Interviewer: An aspartate on a helix, next to a phenylalanine, marks this site on a DUF1801 domain-containing protein from an uncultured Litoreibacter.

The target sequence is MLDMTLTTLPAVFDDMPEAEAATLLEARDLIYAEAARLGVGPLEETLKWGQPSVVPPKKSGTTIRLGLLGGKAALFVHCQTTIIDQARELFGGVAEFSGNRALVLGGDPRATTHVICAALTYYQKR

The starting binder, a nanobody, is QVQLQESGGGLVQPGGSLRLSCAASGFTIRYRPMGWFRQAPGKEREFVAASNSSRGITNYADSVKGRFTISTDNAKNTVYLQMNSLNSGDTAVYYCAAARLFSRNVGGPSNYKYWGQGTQVTVSS

In silico complex, binder last:
């Protein structure tokens, strides 16, 4: 038996359109790259309400969920954080945000990096 | 729209070499295990080789180990099969395939979501 997918991506990605799944998987790669750069880890991956979720250590940051919003790839953060409000202030002209919890992917990549880094370090001082 | 297009098949003498290519469109091969299968007349489709480029892992059927090499070029969205030291047992239609994103057993054809049309390799003296 050949097992080449030992720590597998959740099956939900196979249920998405290919373009949106690829966009989310690129964002997932960026989450791990930014966590490594910031010294945040280990990251835990799980499903929350059927959505792939990346959970940083509790003392470092808050959960980032990967999913679709209106059929488009999006990152979600906890609605009680200020992450999306602050990102909208900086990037609202070049990226699409929804409420206080979502960034629609595909806009300016600086918005994506900002939201990821803000979530990964949300509870860090300074 | 998803497509896998094989090329590079042909007629070759025993001991010879061929390189198969499989160009993918409509999805990126970076995140999927990619495999090669083959089917000789009257036989079931059999696993040849697979690559998970995001994990840096390759696997080969015992009958081709040391003679065949699977590789990928993510920039060209293309997977290759270099076949050396060919013998008559290698005569078959060769198929490129893309596994499901969640797949624990890349040796089984049922774990593959997308398939190419196949390219004929014939080894004869």
């Amino acid at each position: 038996m050949l097992d080449m997918t030992l720590t597998t991506l959740p099956a939900v990605f196979d249920d998405m359109p290919e373009a949106e799944a690829a966009t989310l998987l690129e964002a997932r790669d960026l989450i791990y790259a930014e966590a490594a750069r910031l010294g945040v880890g280990p990251l835990e991956e799980t499903l929350k309400w059927g959505q792939p979720s990346v959970v940083p250590p509790k003392k470092s940051g808050t959960t980032i969920r990967l999913g679709l919003l209106g059929g488009k790839a999006a990152l979600f953060v906890h609605c009680q954080t200020t992450i999306i409000d602050q990102a909208r202030e900086l990037f609202g002209g070049v990226a699409e945000f929804s409420g206080n919890r979502a960034l629609v992917l595909g806009g300016d990549p600086r918005a994506t990096t900002h939201v990821i880094c803000a979530a990964l370090t949300y509870y860090q001082k300074r | 729209q998803v497509q896998l297009q094989e090329s590079g098949g042909g007629l070759v003498q025993p001991g010879g070499s061929l390189r198969l290519s499989c160009a993918a469109s409509g999805f990126t091969i970076r995140y999927r295990p990619m495999g090669w299968f083959r089917q000789a007349p009257g036989k079931e489709r059999e696993f040849v080789a697979a690559s998970n480029s995001s994990r840096g892992i390759t696997n080969y059927a015992d009958s081709v180990k040391g003679r065949f090499t699977i590789s990928t070029d993510n920039a060209k969205n293309t997977v290759y099969l270099q076949m050396n030291s060919l013998n008559s047992g290698d005569t078959a239609v060769y198929y490129c395939a893309a596994a499901r994103l969640f797949s624990r057993n890349v040796g089984g054809p049922s774990n593959y979501k997308y398939w190419g049309q196949g390219t004929q390799v014939t080894v004869s003296s």

With both chains numbered sequentially, how do they meet?

Designer: Every structure and outcome here is a computed prediction, untested by experiment. The binder's Arg30 pairs with target Asp29, and its Arg32 with Asp14 and Glu18. In CDR3, its Leu101 rests against target Phe13, Asp14 and Leu25.

Interviewer: The first candidate has glycine in place of Arg32, lysine in place of Leu101, arginine in place of Ser103 and glycine in place of Asn111. Is affinity better?

Designer: No, predicted affinity is far poorer, with no reliable pose. Losing Arg32's salt bridges and putting charge on a hydrophobic patch could both hurt.

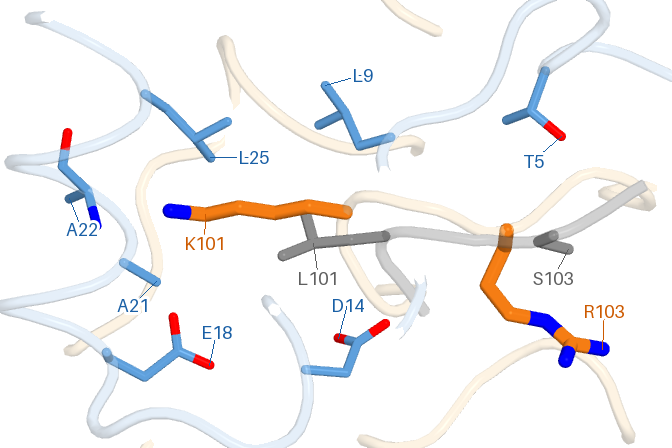
Lys101 and Arg103 overlaid on the earlier pose near target Asp14 and Leu25, with old side chains gray, new ones orange and target residues blue. Here and below, any dashes link polar atoms that lie close in one sampled model; the discussion ignores those that don't recur across predictions.

Interviewer: Does it gain or lose with tryptophan in place of Phe27, lysine in place of Arg30, arginine in place of Leu101 and threonine in place of Gly107?

Designer: It likely loses heavily, and its placement becomes uncertain. Arginine may suit Leu101's greasy surroundings poorly, though Phe27's packing on target Glu18 and Arg30's salt bridge are also at stake.

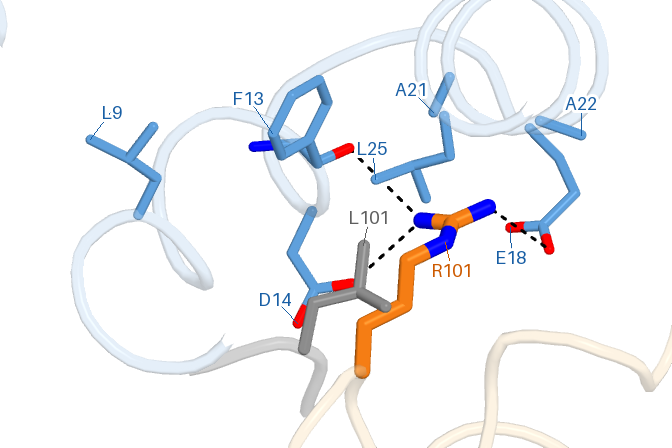
Arginine in place of Leu101, near target Phe13 and Leu25.

Interviewer: Is binding favoured by serine in place of both Gly26 and Thr28, glutamine in place of Tyr31 and asparagine in place of Leu101?

Designer: It is strongly disfavoured in the prediction, which settles on no pose. Tyr31 and Leu101 both cover target Leu25, and polar amides probably do that badly.

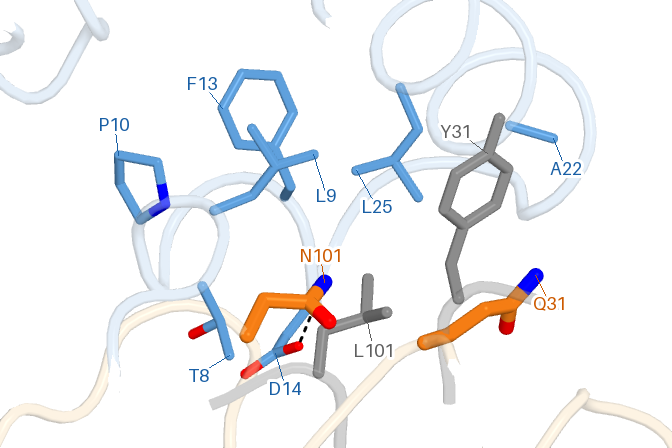
Asn101 and Gln31 near target Phe13 and Leu25.

Interviewer: Is it worse with phenylalanine in place of Asn59, lysine in place of Leu101, histidine in place of Ser103 and tyrosine in place of Arg104?

Designer: Yes, predicted to be far worse, without a trustworthy complex. Lys101 is again suspect, but Asn59's packing on target Met4 may matter too.

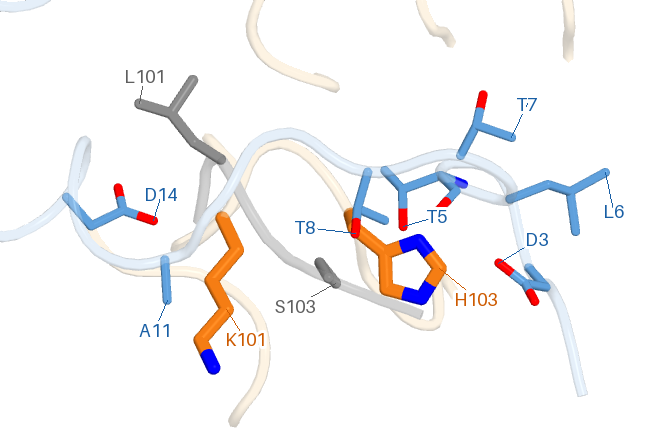
Lys101 and His103 overlaid on the earlier pose near target Thr8 and Asp14.

Interviewer: Upgrade or downgrade: isoleucine in place of Asn52, lysine in place of Leu101, leucine in place of Arg104 and aspartate in place of Asn105?

Designer: A steep predicted downgrade, with no dependable pose. Besides replacing Leu101, this alters CDR3 residues touching target Thr5 and Met1.

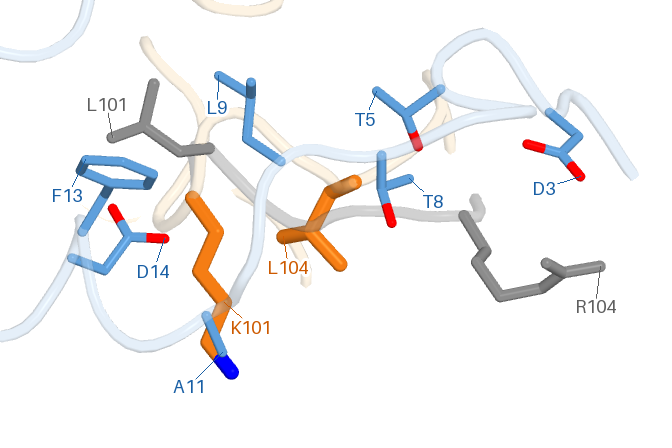
Lys101 and Leu104 overlaid on the earlier pose near target Thr5 and Phe13.

Interviewer: Is binding retained with isoleucine in place of Asn52, phenylalanine in place of Arg100 and arginine in place of Leu101?

Designer: Modelled binding falls far short, and the docking is unresolved. Asn52 and Arg100 have little target contact, which points tentatively to position 101.

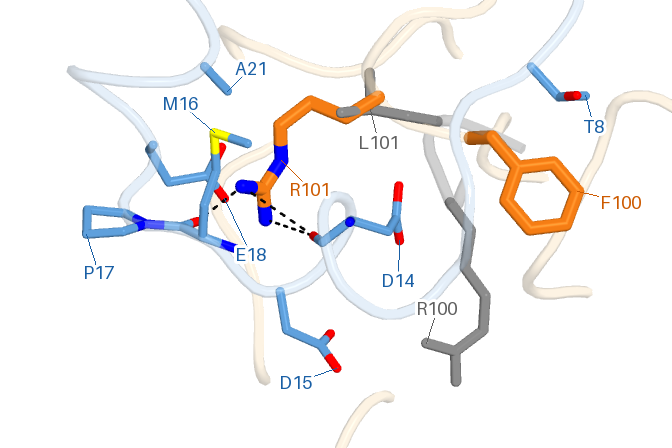
Arg101 and Phe100 near target Asp14 and Glu18.

Interviewer: Does affinity improve with lysine in place of Arg30 and alanine in place of Arg100?

Designer: No, predicted affinity is far poorer, and no pose is convincing. Lysine may pair less well with target Asp29, or Arg100 may support its loop. The contacts don't settle it.

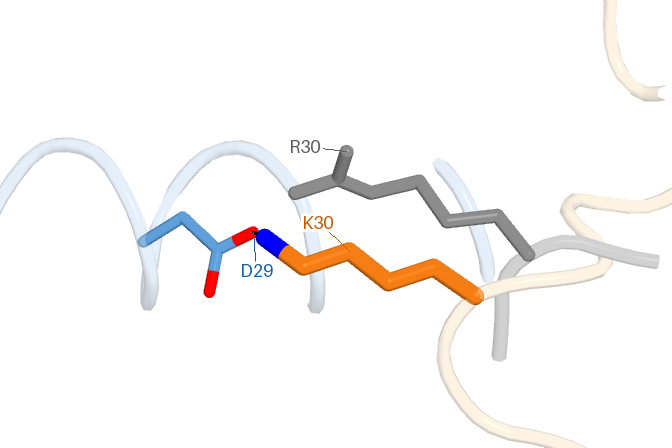
Lysine in place of Arg30, near target Asp29.

Interviewer: Gain or loss for glutamine in place of Pro33, valine in place of Ala50 and lysine in place of Leu101?

Designer: A large expected loss, with the binder's position unclear. Of these, only Leu101 steadily touches the target, so its lost packing is the likeliest cause.

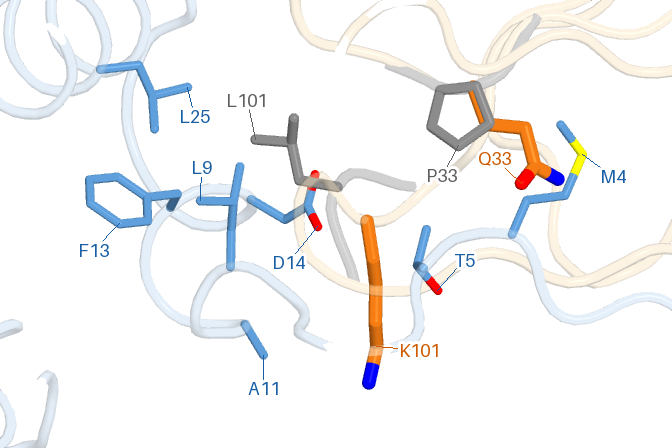
Lys101 and Gln33 overlaid on the earlier pose near target Phe13 and Leu25.

Interviewer: Do asparagine in place of Arg32, aspartate in place of Asn52 and proline in place of both Arg100 and Leu101 favour binding?

Designer: They sharply disfavour predicted binding, leaving no credible pose. Arg32's charge goes, and prolines, which lack a backbone hydrogen to donate, may distort CDR3 beside target Asp14.

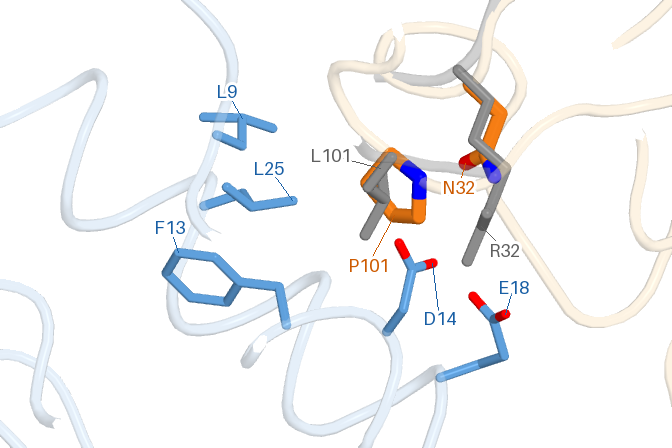
Pro101 and Asn32 overlaid on the earlier pose near target Asp14 and Glu18.

Interviewer: Is it worse with threonine in place of Ile57, tyrosine in place of Phe102 and aspartate in place of Gly108?

Designer: No, it is predicted to be better and becomes the running best. Tyr102 packs on target Thr8, whereas phenylalanine meets Ala11 and bonds to Asp14 through its backbone. Thr57 grazes target Asp3, and Asp108 makes no lasting contact. These shifts don't clearly explain the gain.

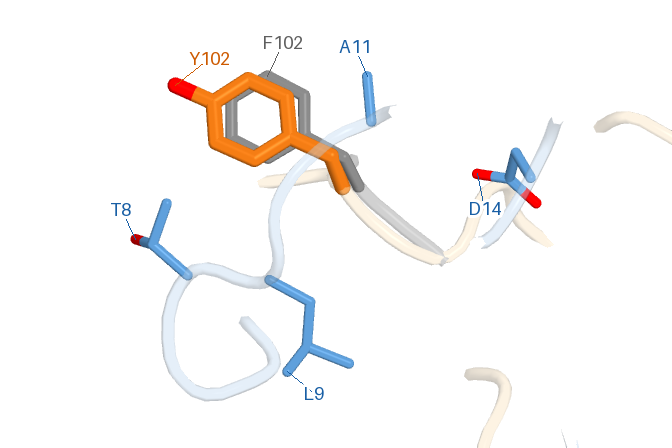
Tyrosine in place of Phe102, near target Thr8 and Ala11.

Interviewer: Upgrade or downgrade: valine in place of Pro33, phenylalanine in place of Asn52, tyrosine in place of Leu101 and glutamine in place of Asn111?

Designer: A predicted upgrade, and all four carry forward. Tyr101 keeps leucine's contacts, adds packing on target Leu9 and Ala21, and hydrogen-bonds to Thr8, Leu9 and Glu18. Val33 and Phe52 newly reach target Leu6, while Gln111 stays clear. Tyr102 regains target Ala11 and Asp14, although binder Arg32 and Lys113 lose Asp14. Broader packing plausibly outweighs that, but the credit is shared.

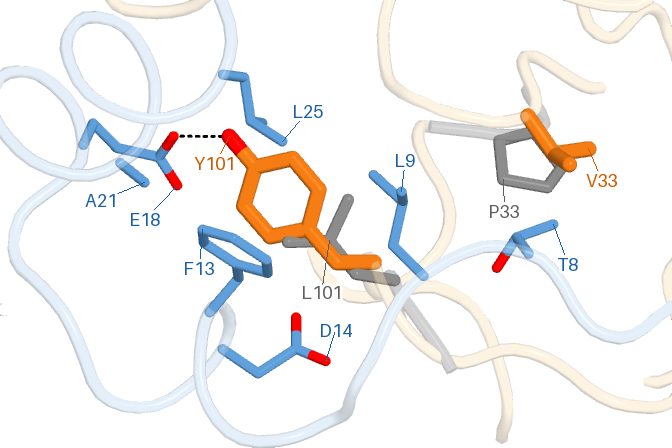
Tyr101 and Val33 near target Leu9, Phe13 and Glu18.

Interviewer: With tyrosine in place of Gly26, proline in place of Arg32 and arginine in place of Gly107, does it match the running best?

Designer: It falls far short in the prediction, with no settled pose. Proline removes the salt bridge to target Glu18, and replacing glycines may strain the loops.

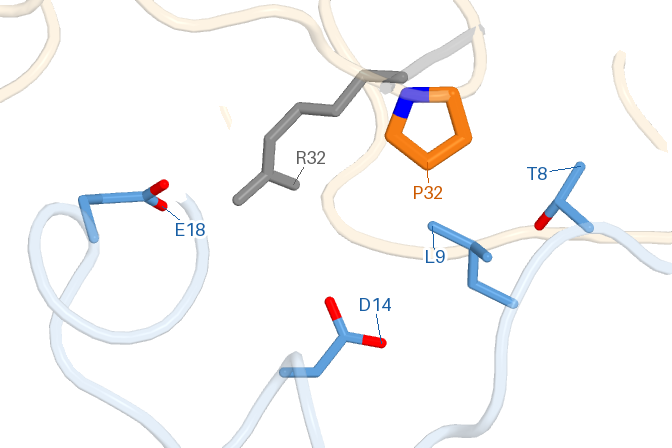
Proline in place of Arg32, overlaid on the earlier pose near target Glu18.

Interviewer: Is affinity better with leucine in place of Phe27, isoleucine in place of Phe52, glutamine in place of Val106 and tryptophan in place of Tyr114?

Designer: No, computed affinity is far poorer, and the pose is doubtful. Phe52 and Val106 both pack on target Leu6, which smaller or polar replacements may leave exposed. Tyr114's hydroxyl, by target Glu18, also goes.

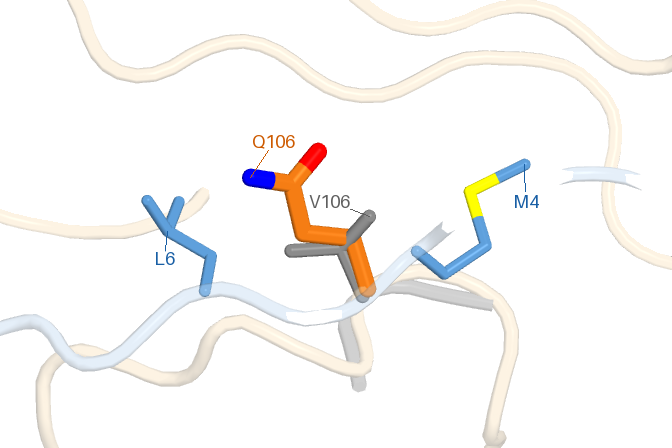
Glutamine in place of Val106, overlaid on the earlier pose near target Met4 and Leu6.

Interviewer: Gain or loss for lysine in place of Arg32, histidine in place of Arg55 and phenylalanine in place of Tyr114?

Designer: Likely neither; predicted affinity holds and the running best stays. Lys32 keeps the salt bridge to target Glu18, and His55 gives up only faint contacts. Phe114 still packs on Glu18 without the hydrogen bond, perhaps offset by a new bridge from binder Lys113.

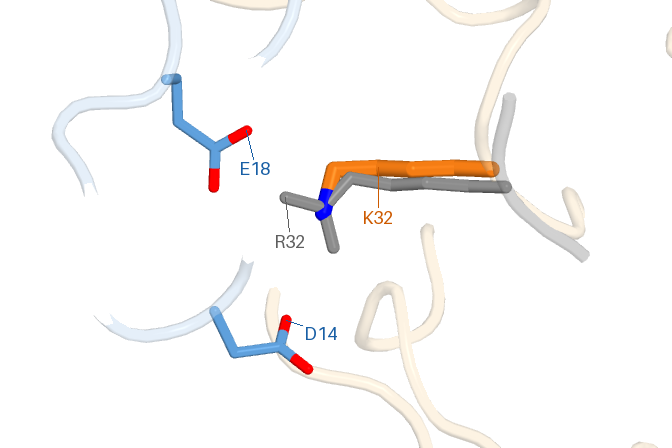
Lysine in place of Arg32, near target Asp14 and Glu18.

Interviewer: Do methionine in place of Ser54 and isoleucine in place of Ser103 favour binding?

Designer: They favour predicted binding, and both join the running best. Met54 in CDR2 packs on target Leu9, where serine has no steady contact. Ile103 merely brushes target Thr8, losing a backbone hydrogen bond, so methionine's hydrophobic reach seems the likelier contributor.

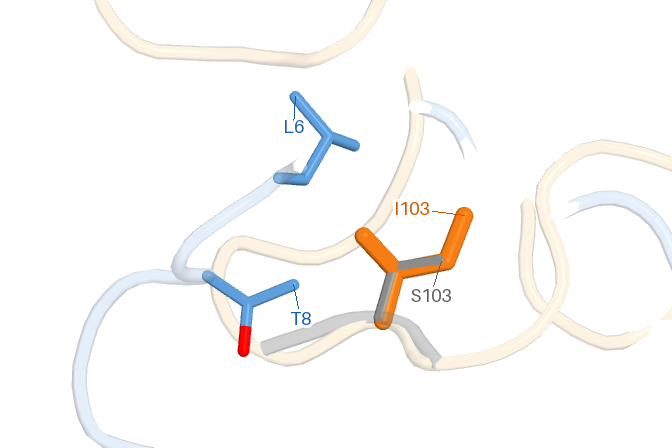
Isoleucine in place of Ser103, near target Leu6 and Thr8.

Interviewer: Is it worse with histidine in place of Tyr31, glutamate in place of Tyr101, tyrosine in place of Ile103 and glutamate in place of Arg104?

Designer: Yes, predicted to be far worse, with no clear binding mode. Both tyrosines covering target Leu25 go, and the glutamates may be repelled by this acidic site.

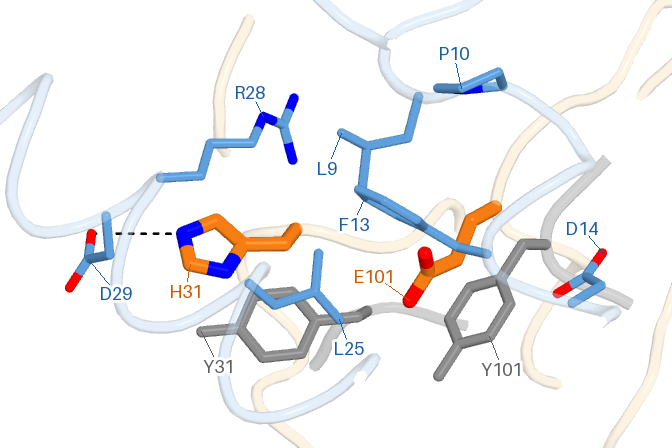
Glu101 and His31 near target Asp14, Leu25 and Asp29.

Interviewer: Upgrade or downgrade: alanine in place of Val33, arginine in place of Met54, leucine in place of Tyr101 and serine in place of Ile103?

Designer: A large predicted downgrade. Leu101 loses target Leu9, Ala21 and Glu18. Arg54 leaves Leu9 too, pairing with target Asp29 but sitting near the like-charged Arg28. Ala33 and Ser103 touch target Leu6. Uncovering Leu9 probably costs more than the added polar contacts return.

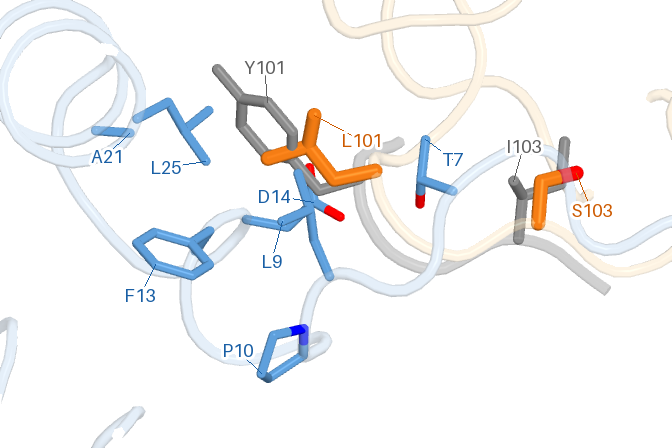
Leu101 and Ser103 near target Leu9, Phe13 and Leu25.

Interviewer: Which design comes out best, and what does this target want?

Designer: The candidate that adds Met54 and Ile103, predicted to bind far better than the start, with a confident interface.

Its sequence is QVQLQESGGGLVQPGGSLRLSCAASGFTIRYRVMGWFRQAPGKEREFVAASFSMRGTTNYADSVKGRFTISTDNAKNTVYLQMNSLNSGDTAVYYCAAARYYIRNVGDPSQYKYWGQGTQVTVSS

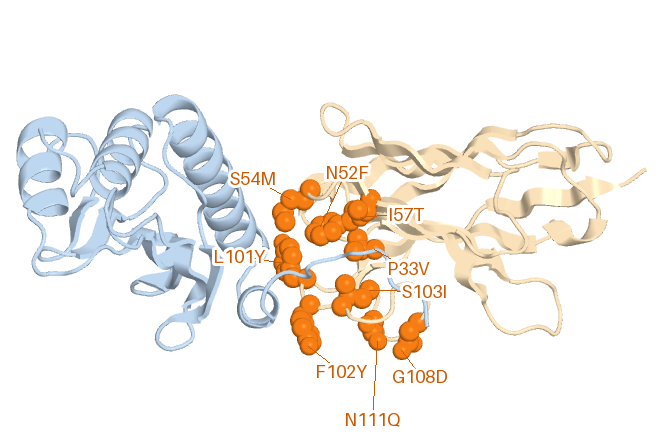
The final complex, target pale blue and binder pale orange, with side chains changed from the start as orange spheres.

Designer: The predictions favour a large, uncharged side chain at binder position 101, with tyrosine spanning target Leu9, Phe13 and Leu25 and bonding to Glu18. Around it they favour Tyr31 on target Leu25 and Asp29, Tyr102 by Ala11 and Asp14, and hydrophobic residues at binder 33, 54 and 106 against Leu6, Leu9 and Leu2. Positive charge suits binder 30 and 32, facing target Asp29 and Glu18. They disfavour candidates with charge, asparagine or proline at 101, or no charge at 32. Because the mutations come in groups, each preference remains an inference.